User: The target is bacterial 4-hydroxybenzoate synthetase: MTIQPGSLQLPDSKHDYHVLGELILEELSPLQRILLVADGTLTKLLEISLDERIQIVKLLEDVFPAPSPIEVLELDAGQEIIERKILLQGKLSGRNWLYADSIIVLNRLEKNFQDKLLNSHEPIGKLWIAHKTETYKEIITARREPAHDLGVHFQIGPQKILLSRTYRVFCQRVPIMMITEKFPEQYFKSDLR
My starting minibinder is: NRRRKRRELRILKYTYINNLFRLSQDFKRNGSGSSPEARARYIAEQDRFAREYYRIKRRILAR

In silico complex, binder last:
């Protein structure tokens, strides 16, 4: 069996369960597992699964030099990063399905994208579209956590639980970004049926 | 003051992320990831980092 690097670690058959970070996948619905393990864009998965167009709502997008080292990105203080926080929202329903927090290393993006960011001042969300350049994704952690401040976006209390995954993306063996995606644990259960 | 507070919050966030990353790498590297005891320690350490992160965040925001 071939396992993607930085992804699901399968126990032997004797334990009869699969884990991703802190999560036991057998405790999750099929769609929740797919969203947490998926190697593609979640926007398309959500559109197909929910039969609804998804739009991006930008909560924050800021470009600044890193104030301290970011070890997970192999990044020294002073190098420019893009901090971006978004919601994936149903275009007709207005429902917020998922929250994403990204840290992107500006100078590791391809030069033409870097130039476009610097010259156009377009929202990074529009320019985000990952190339079909060969990328490799490594899961860092997945866990249950309280919603805290994010609860307001999902109309849940701060003590309610989100499912969360954090991964980094490599291009040519160099990390270019780190992404954390979160959604309420109540979402994506048997509603698809 | 808002600029200083924002910078402090970012440094706190990146420190937390680095700690989670180191923990994750140690857990994978040691091959003890299938051990119930090692997994319990991993979860406990993640919880400890999260509690410390939110404790400090609250203090920064309160100033």

Advisor: Nothing here is measured in a lab; every structure and every effect on binding is a computed prediction.

User: What do K13P, Y14L and F21E do in the binder's first helix?

Advisor: This candidate is predicted to diminish binding sharply. The binder lands in a different pose, giving up Lys13's salt bridges to target Glu83 and Asp101 and the aromatic contacts of Tyr14 and Phe21. Proline may also disrupt the helix. The starting design remains the template.

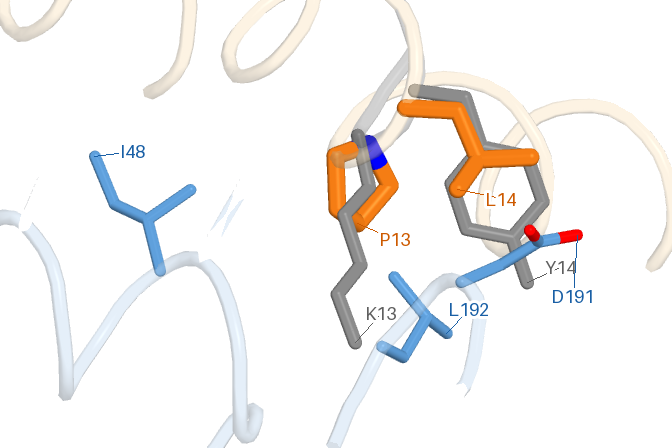
Y14L and K13P near target Ile48, Asp191 and Leu192, with the old binder laid onto the new pose (old side chains gray, new orange, target blue). The close-ups each come from a single predicted structure, whose polar contacts are dashed; the text goes by what most predictions agree on, which may be fewer bonds.

User: How about R7T and S24W in the first helix, with R39W in the second?

Advisor: Predicted binding is essentially unchanged. Trp24 keeps serine's hydrogen bond to the backbone of target Ile140 and reaches Glu138, while Trp39 loses arginine's bonds to the Gly21 and Glu22 backbone. Gains and losses may cancel.

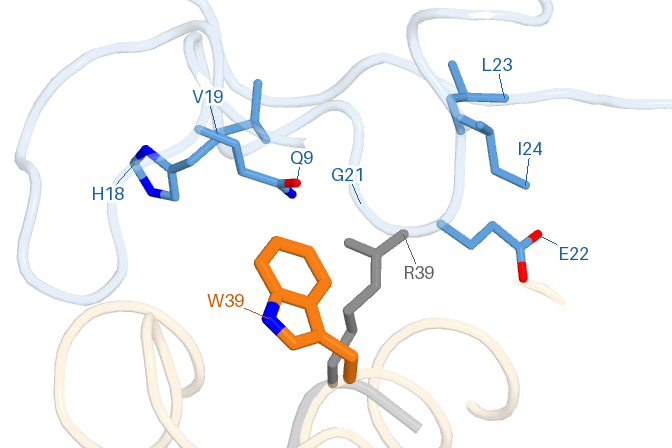
R39W beside target Gly21 and Glu22.

User: And S24I, D47E and Y54Q?

Advisor: They leave predicted binding about level, although the pose shifts. Ile24 trades a hydrogen bond for nonpolar contact with target Ile140 and Thr141. On the binder's second helix, Glu47 loses the salt bridge to target Arg143, suggesting it is dispensable.

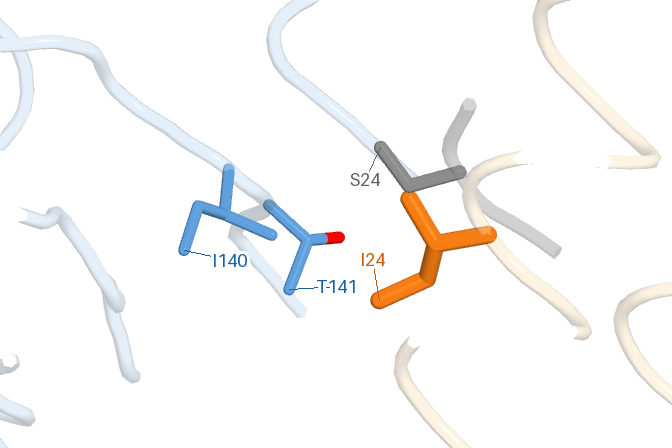
S24I with target Ile140 and Thr141.

User: What about K13Y, K28R and R39Q?

Advisor: Little change in binding is predicted. Arg28, on the first helix, preserves the salt bridge to target Glu138. Tyr13 and Gln39 only graze the target, so the polar bonds they give up appear nonessential here.

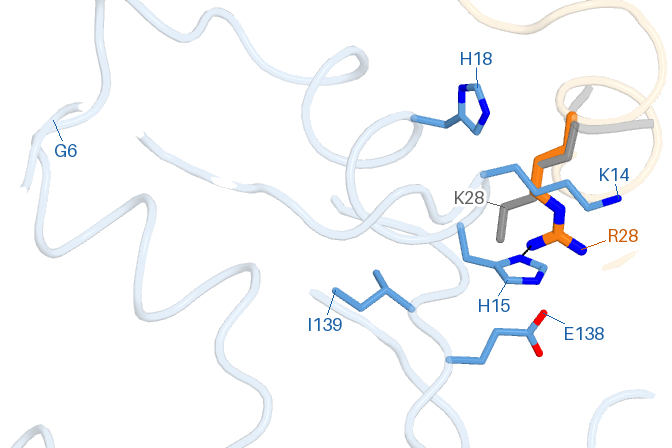
K28R near target Glu138 and Ile139.

User: Next, R10A, I43V and A50M?

Advisor: These replacements are predicted to diminish binding. Arg10, on the first helix, pairs with target Asp62 and Glu83 and lies against Phe64; alanine does neither. Val43 still meets target Glu22, and Met50 adds contact around Arg143, so losing the arginine is the likeliest cause.

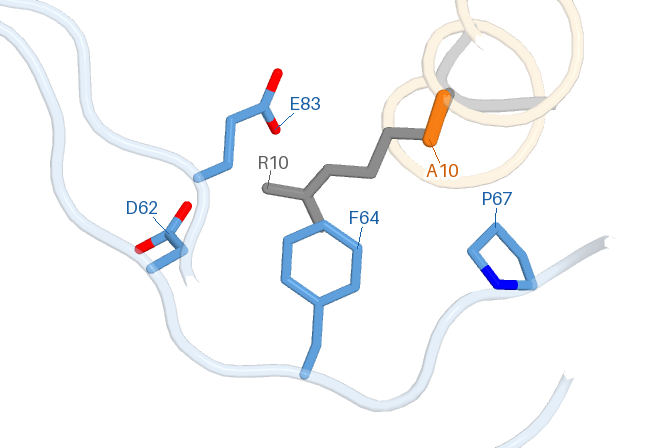
R10A with target Asp62, Phe64, Pro67 and Glu83.

User: What happens with R10I, Y42K and Q46R?

Advisor: The prediction is diminished binding. Ile10 touches target Phe64 but cannot form salt bridges. Lys42 loses tyrosine's hydrogen bond to target Thr141, and Arg46 pairs with Glu22 while approaching the like-charged Arg143. Any of these could contribute.

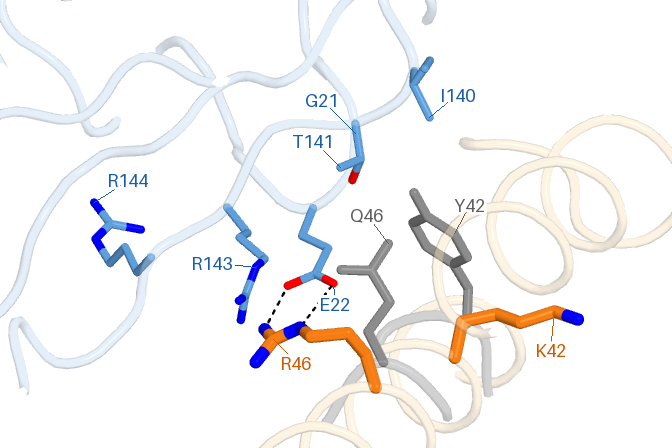
Q46R and Y42K near target Glu22, Thr141 and Arg143.

User: Suppose I make I11V, N18Y and Y54L?

Advisor: Binding is predicted to diminish. Val11 and Leu54 keep their partners, but Tyr18, midway along the first helix, loses asparagine's hydrogen bonds to the backbone of target Pro69 and Glu71. A small amide probably suits that exposed backbone better than a ring.

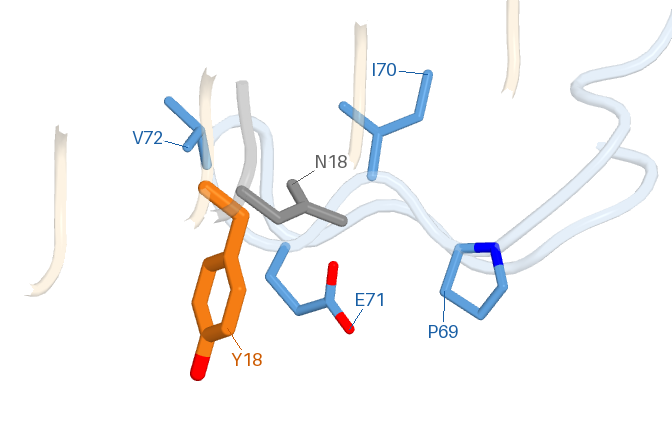
N18Y beside target Pro69, Ile70 and Glu71.

User: How do K13E, Y14W and Y54T fare?

Advisor: They are predicted to diminish binding greatly. Trp14 keeps tyrosine's nonpolar partners, yet the pose shifts and binder Arg10 parts from target Asp62. Glu13 abandons target Glu83 and Asp101, plausibly through repulsion, and Thr54 only skims His148.

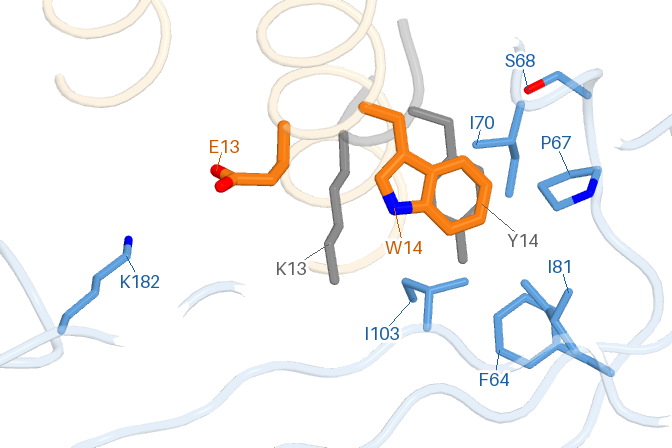
Y14W and K13E with target Pro67, Ile70, Ile103 and Lys182.

User: And Y14W alongside R7V and R10F?

Advisor: That is predicted to diminish binding steeply. Phe10 gives up the salt bridges and occupies Tyr14's former patch at target Pro67, Ile70, Ile81 and Ile103, while Trp14 moves toward Val72 and Met178. The bulky rings seem to push the helix out of register.

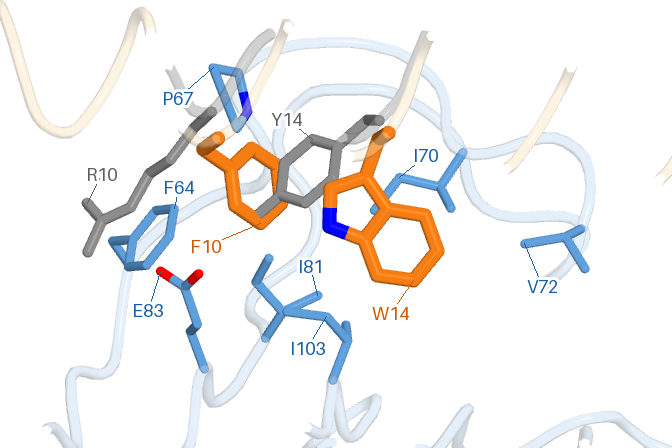
Y14W and R10F among target Phe64, Ile70, Val72 and Ile103.

User: What of K13I, F21D and A50E?

Advisor: Predicted binding diminishes drastically. The binder has no reliable placement, so new contacts cannot explain the result. One possibility is that Asp21 puts a negative charge where phenylalanine rested against target Glu71 and Val72.

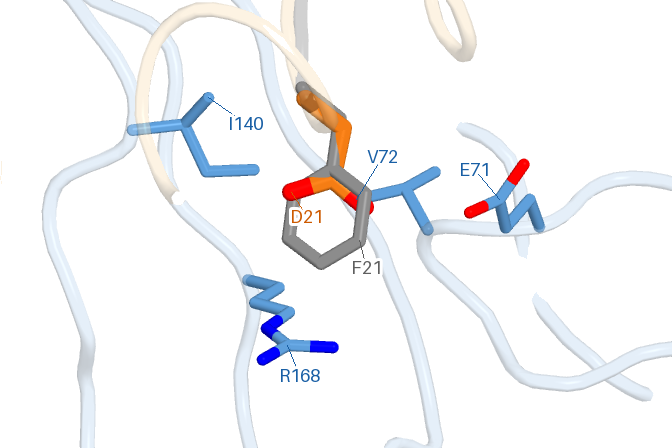
F21D laid onto the earlier pose, near target Glu71, Val72 and Arg168.

User: What follows from K13E, Y14D and K57Q?

Advisor: Binding is predicted to diminish severely. Asp14 hydrogen-bonds to target Ser68 but retains only Ile70 from the nonpolar patch, a poor setting for a charge. Glu13 loses its salt bridges, and Gln57, on the second helix, loses the one to target Asp149.

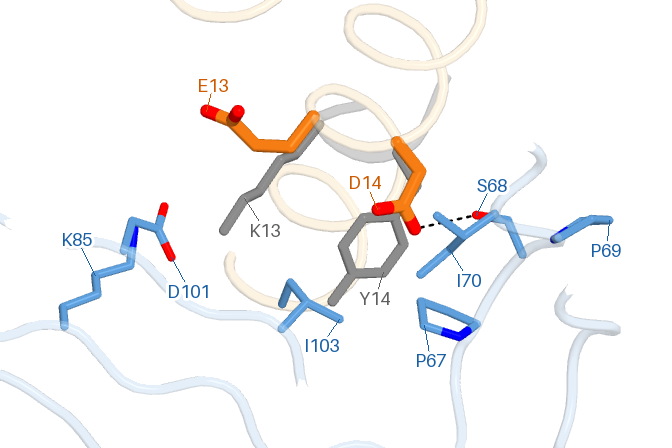
Y14D and K13E near target Ser68, Ile70 and Asp101.

User: How about R7A, Q46H and D47A?

Advisor: Binding should hold roughly steady, by prediction. His46 hydrogen-bonds to target Glu22 and Arg143, much like the glutamine it replaces. Neither alanine makes a lasting contact, suggesting that binder Arg7 and Asp47 contribute little.

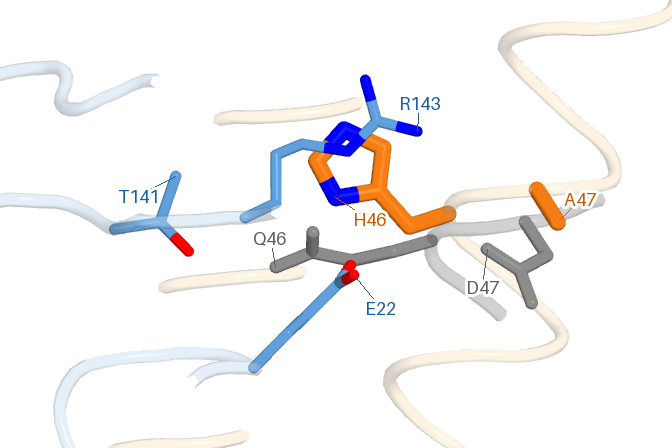
Q46H and D47A with target Glu22, Thr141 and Arg143.

User: And Y14F, F21Q and Q46T?

Advisor: No real change in binding is predicted. Phe14 covers the same patch as tyrosine, so the hydroxyl looks unnecessary. Neutral Gln21 still lies against target Val72 and reaches Ile140, while Thr46 hydrogen-bonds to Glu22.

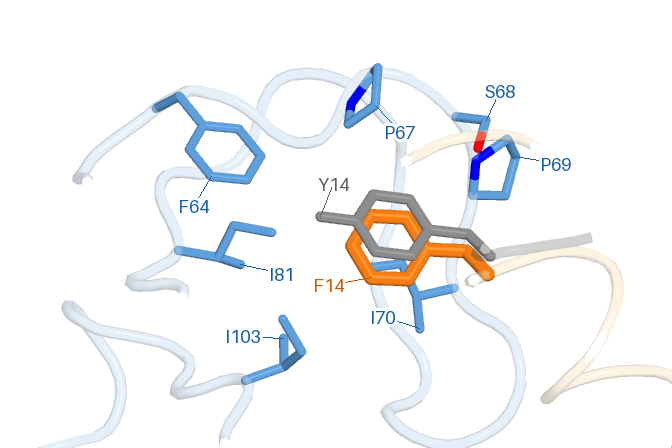
Y14F against target Pro67, Ile70, Ile81 and Ile103.

User: What do K13R, Y14V and the loop replacement S34R do?

Advisor: Together they are predicted to boost binding, making this candidate the template. Arg13 keeps the salt bridges to target Glu83 and Asp101 and also touches Ile103, which the smaller Val14 vacates as it settles against Pro67, Ser68 and Ile70. Arg34 only brushes target Tyr17. The replacements at 13 and 14 may complement each other, though neither is isolated.

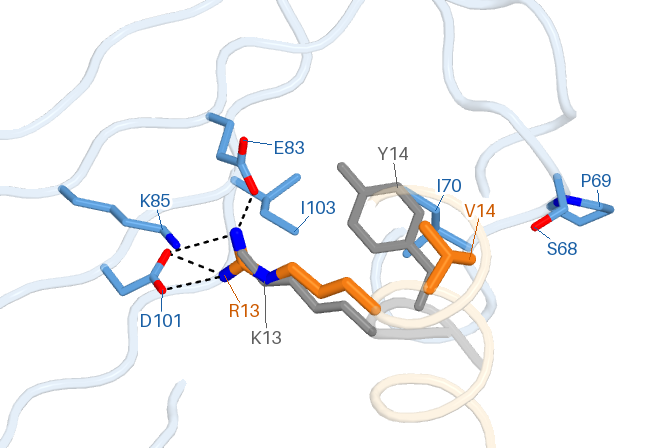
Y14V and K13R with target Ile70, Glu83, Asp101 and Ile103.

User: On that template, what about R13E, R39S and Q46W?

Advisor: Predicted binding stays about the same, so the template stands. The pose shifts, and Glu13 pairs with target Lys85, perhaps offsetting repulsion from Glu83 and Asp101. Ser39 loses contact, while Trp46 leans on target Thr141 and Arg143. Glutamate at 13 alone therefore may not explain the earlier drops.

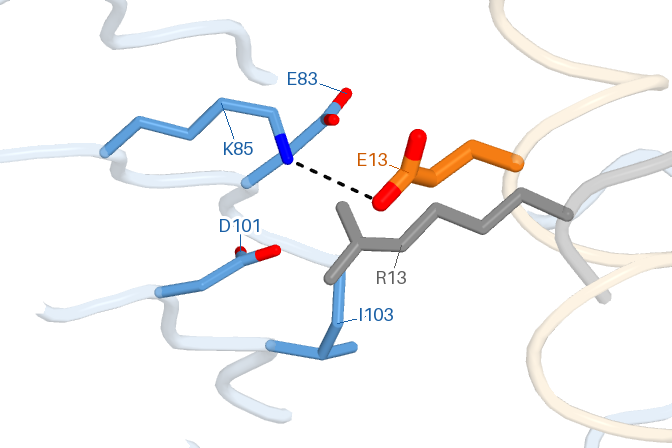
R13E among target Glu83, Lys85 and Asp101.

User: And L20T, Q46M and D47A?

Advisor: This candidate is predicted to boost binding and becomes the template. Met46 swaps hydrogen bonds for nonpolar contact with target Arg143, Ala47 drops its salt bridge, and binder Phe27 now meets target Gly21. Position 20, on the first helix, has no stable contact before or after. D47A also appeared in a neutral candidate, and the contacts do not settle which replacement helps.

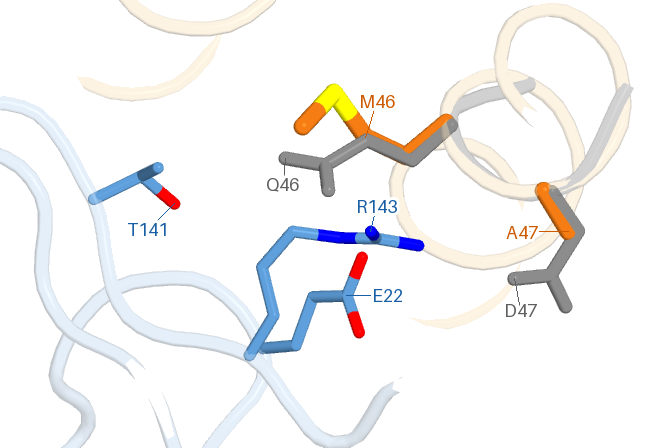
Q46M and D47A near target Glu22, Thr141 and Arg143.

User: What about R10K, V14L and F21I?

Advisor: They are predicted to diminish binding, even though Lys10 pairs with both target Asp62 and Glu83. Leu14 loses target Ser68, and Ile21 gains Met178 but leaves Glu71 and Arg168. Phenylalanine's broad ring may fit that surface better.

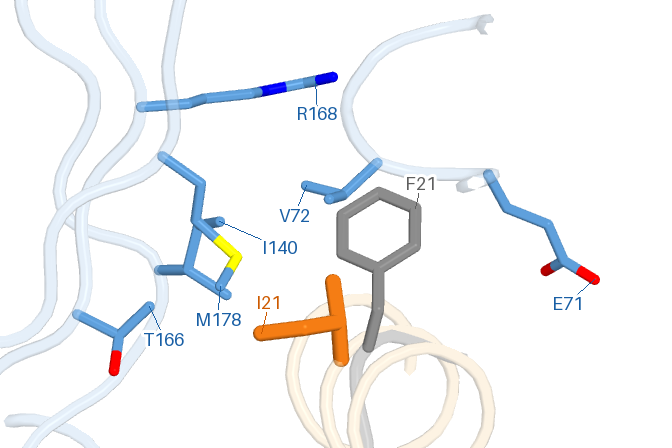
F21I with target Glu71, Val72, Ile140, Arg168 and Met178.

User: And R10F, I11Y and F21V?

Advisor: Diminished binding is predicted here too. Phe10 spreads across the nonpolar patch but forfeits the salt bridge to target Asp62. Tyr11 and binder Val14 both lose target Pro67, and Val21 falls short of Glu71 and Arg168. The extra aromatic bulk apparently does not compensate.

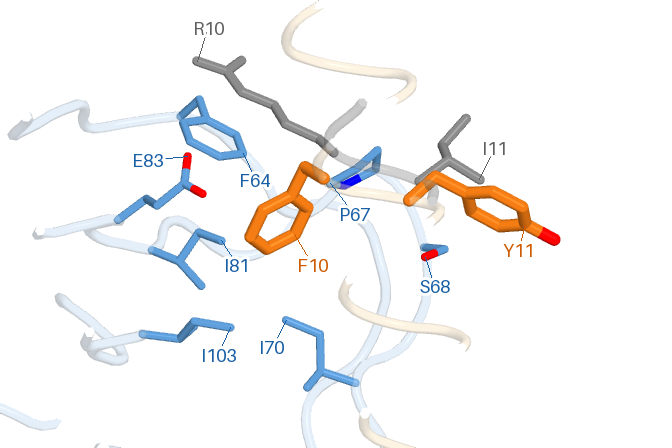
R10F and I11Y near target Phe64, Pro67, Ser68 and Ile103.

User: Which design comes out best, and what does this target want?

Advisor: The best predicted binder carries K13R, Y14V, L20T, S34R, Q46M and D47A, and its modelled interface is confident: NRRRKRRELRILRVTYINNTFRLSQDFKRNGSGRSPEARARYIAEMARFAREYYRIKRRILAR

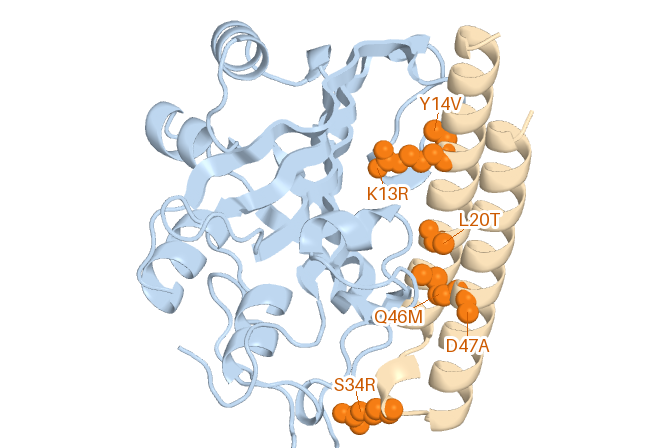
The whole final complex, target pale blue and binder pale orange, with side chains that differ from the start as orange spheres.

On the first helix, the predictions favor Arg10 beside target Asp62 and Phe64; every candidate replacing it does worse, though always with other changes. Arg13 suits target Glu83 and Asp101, but its charge is not indispensable. Ile11 and Val14 cover target Pro67, and position 14 also accepts tyrosine or phenylalanine. Asn18 supplies hydrogen bonds to the target backbone, while Phe21 spans Glu71, Val72, Ile140 and Arg168, with glutamine tolerated. Binder Arg22 and Lys28 pair with target Glu71 and Glu138.

The second helix looks more forgiving. The best design has Tyr42 bonded to target Thr141, Met46 against Arg143, alanine at 47 and Lys57 paired with Asp149.

Judging from combined replacements, the predictions favor avoiding proline in the first helix, acids at 14 or 21, leucine or tryptophan at 14, branched aliphatic residues at 21, and bulky rings at 10 or 18.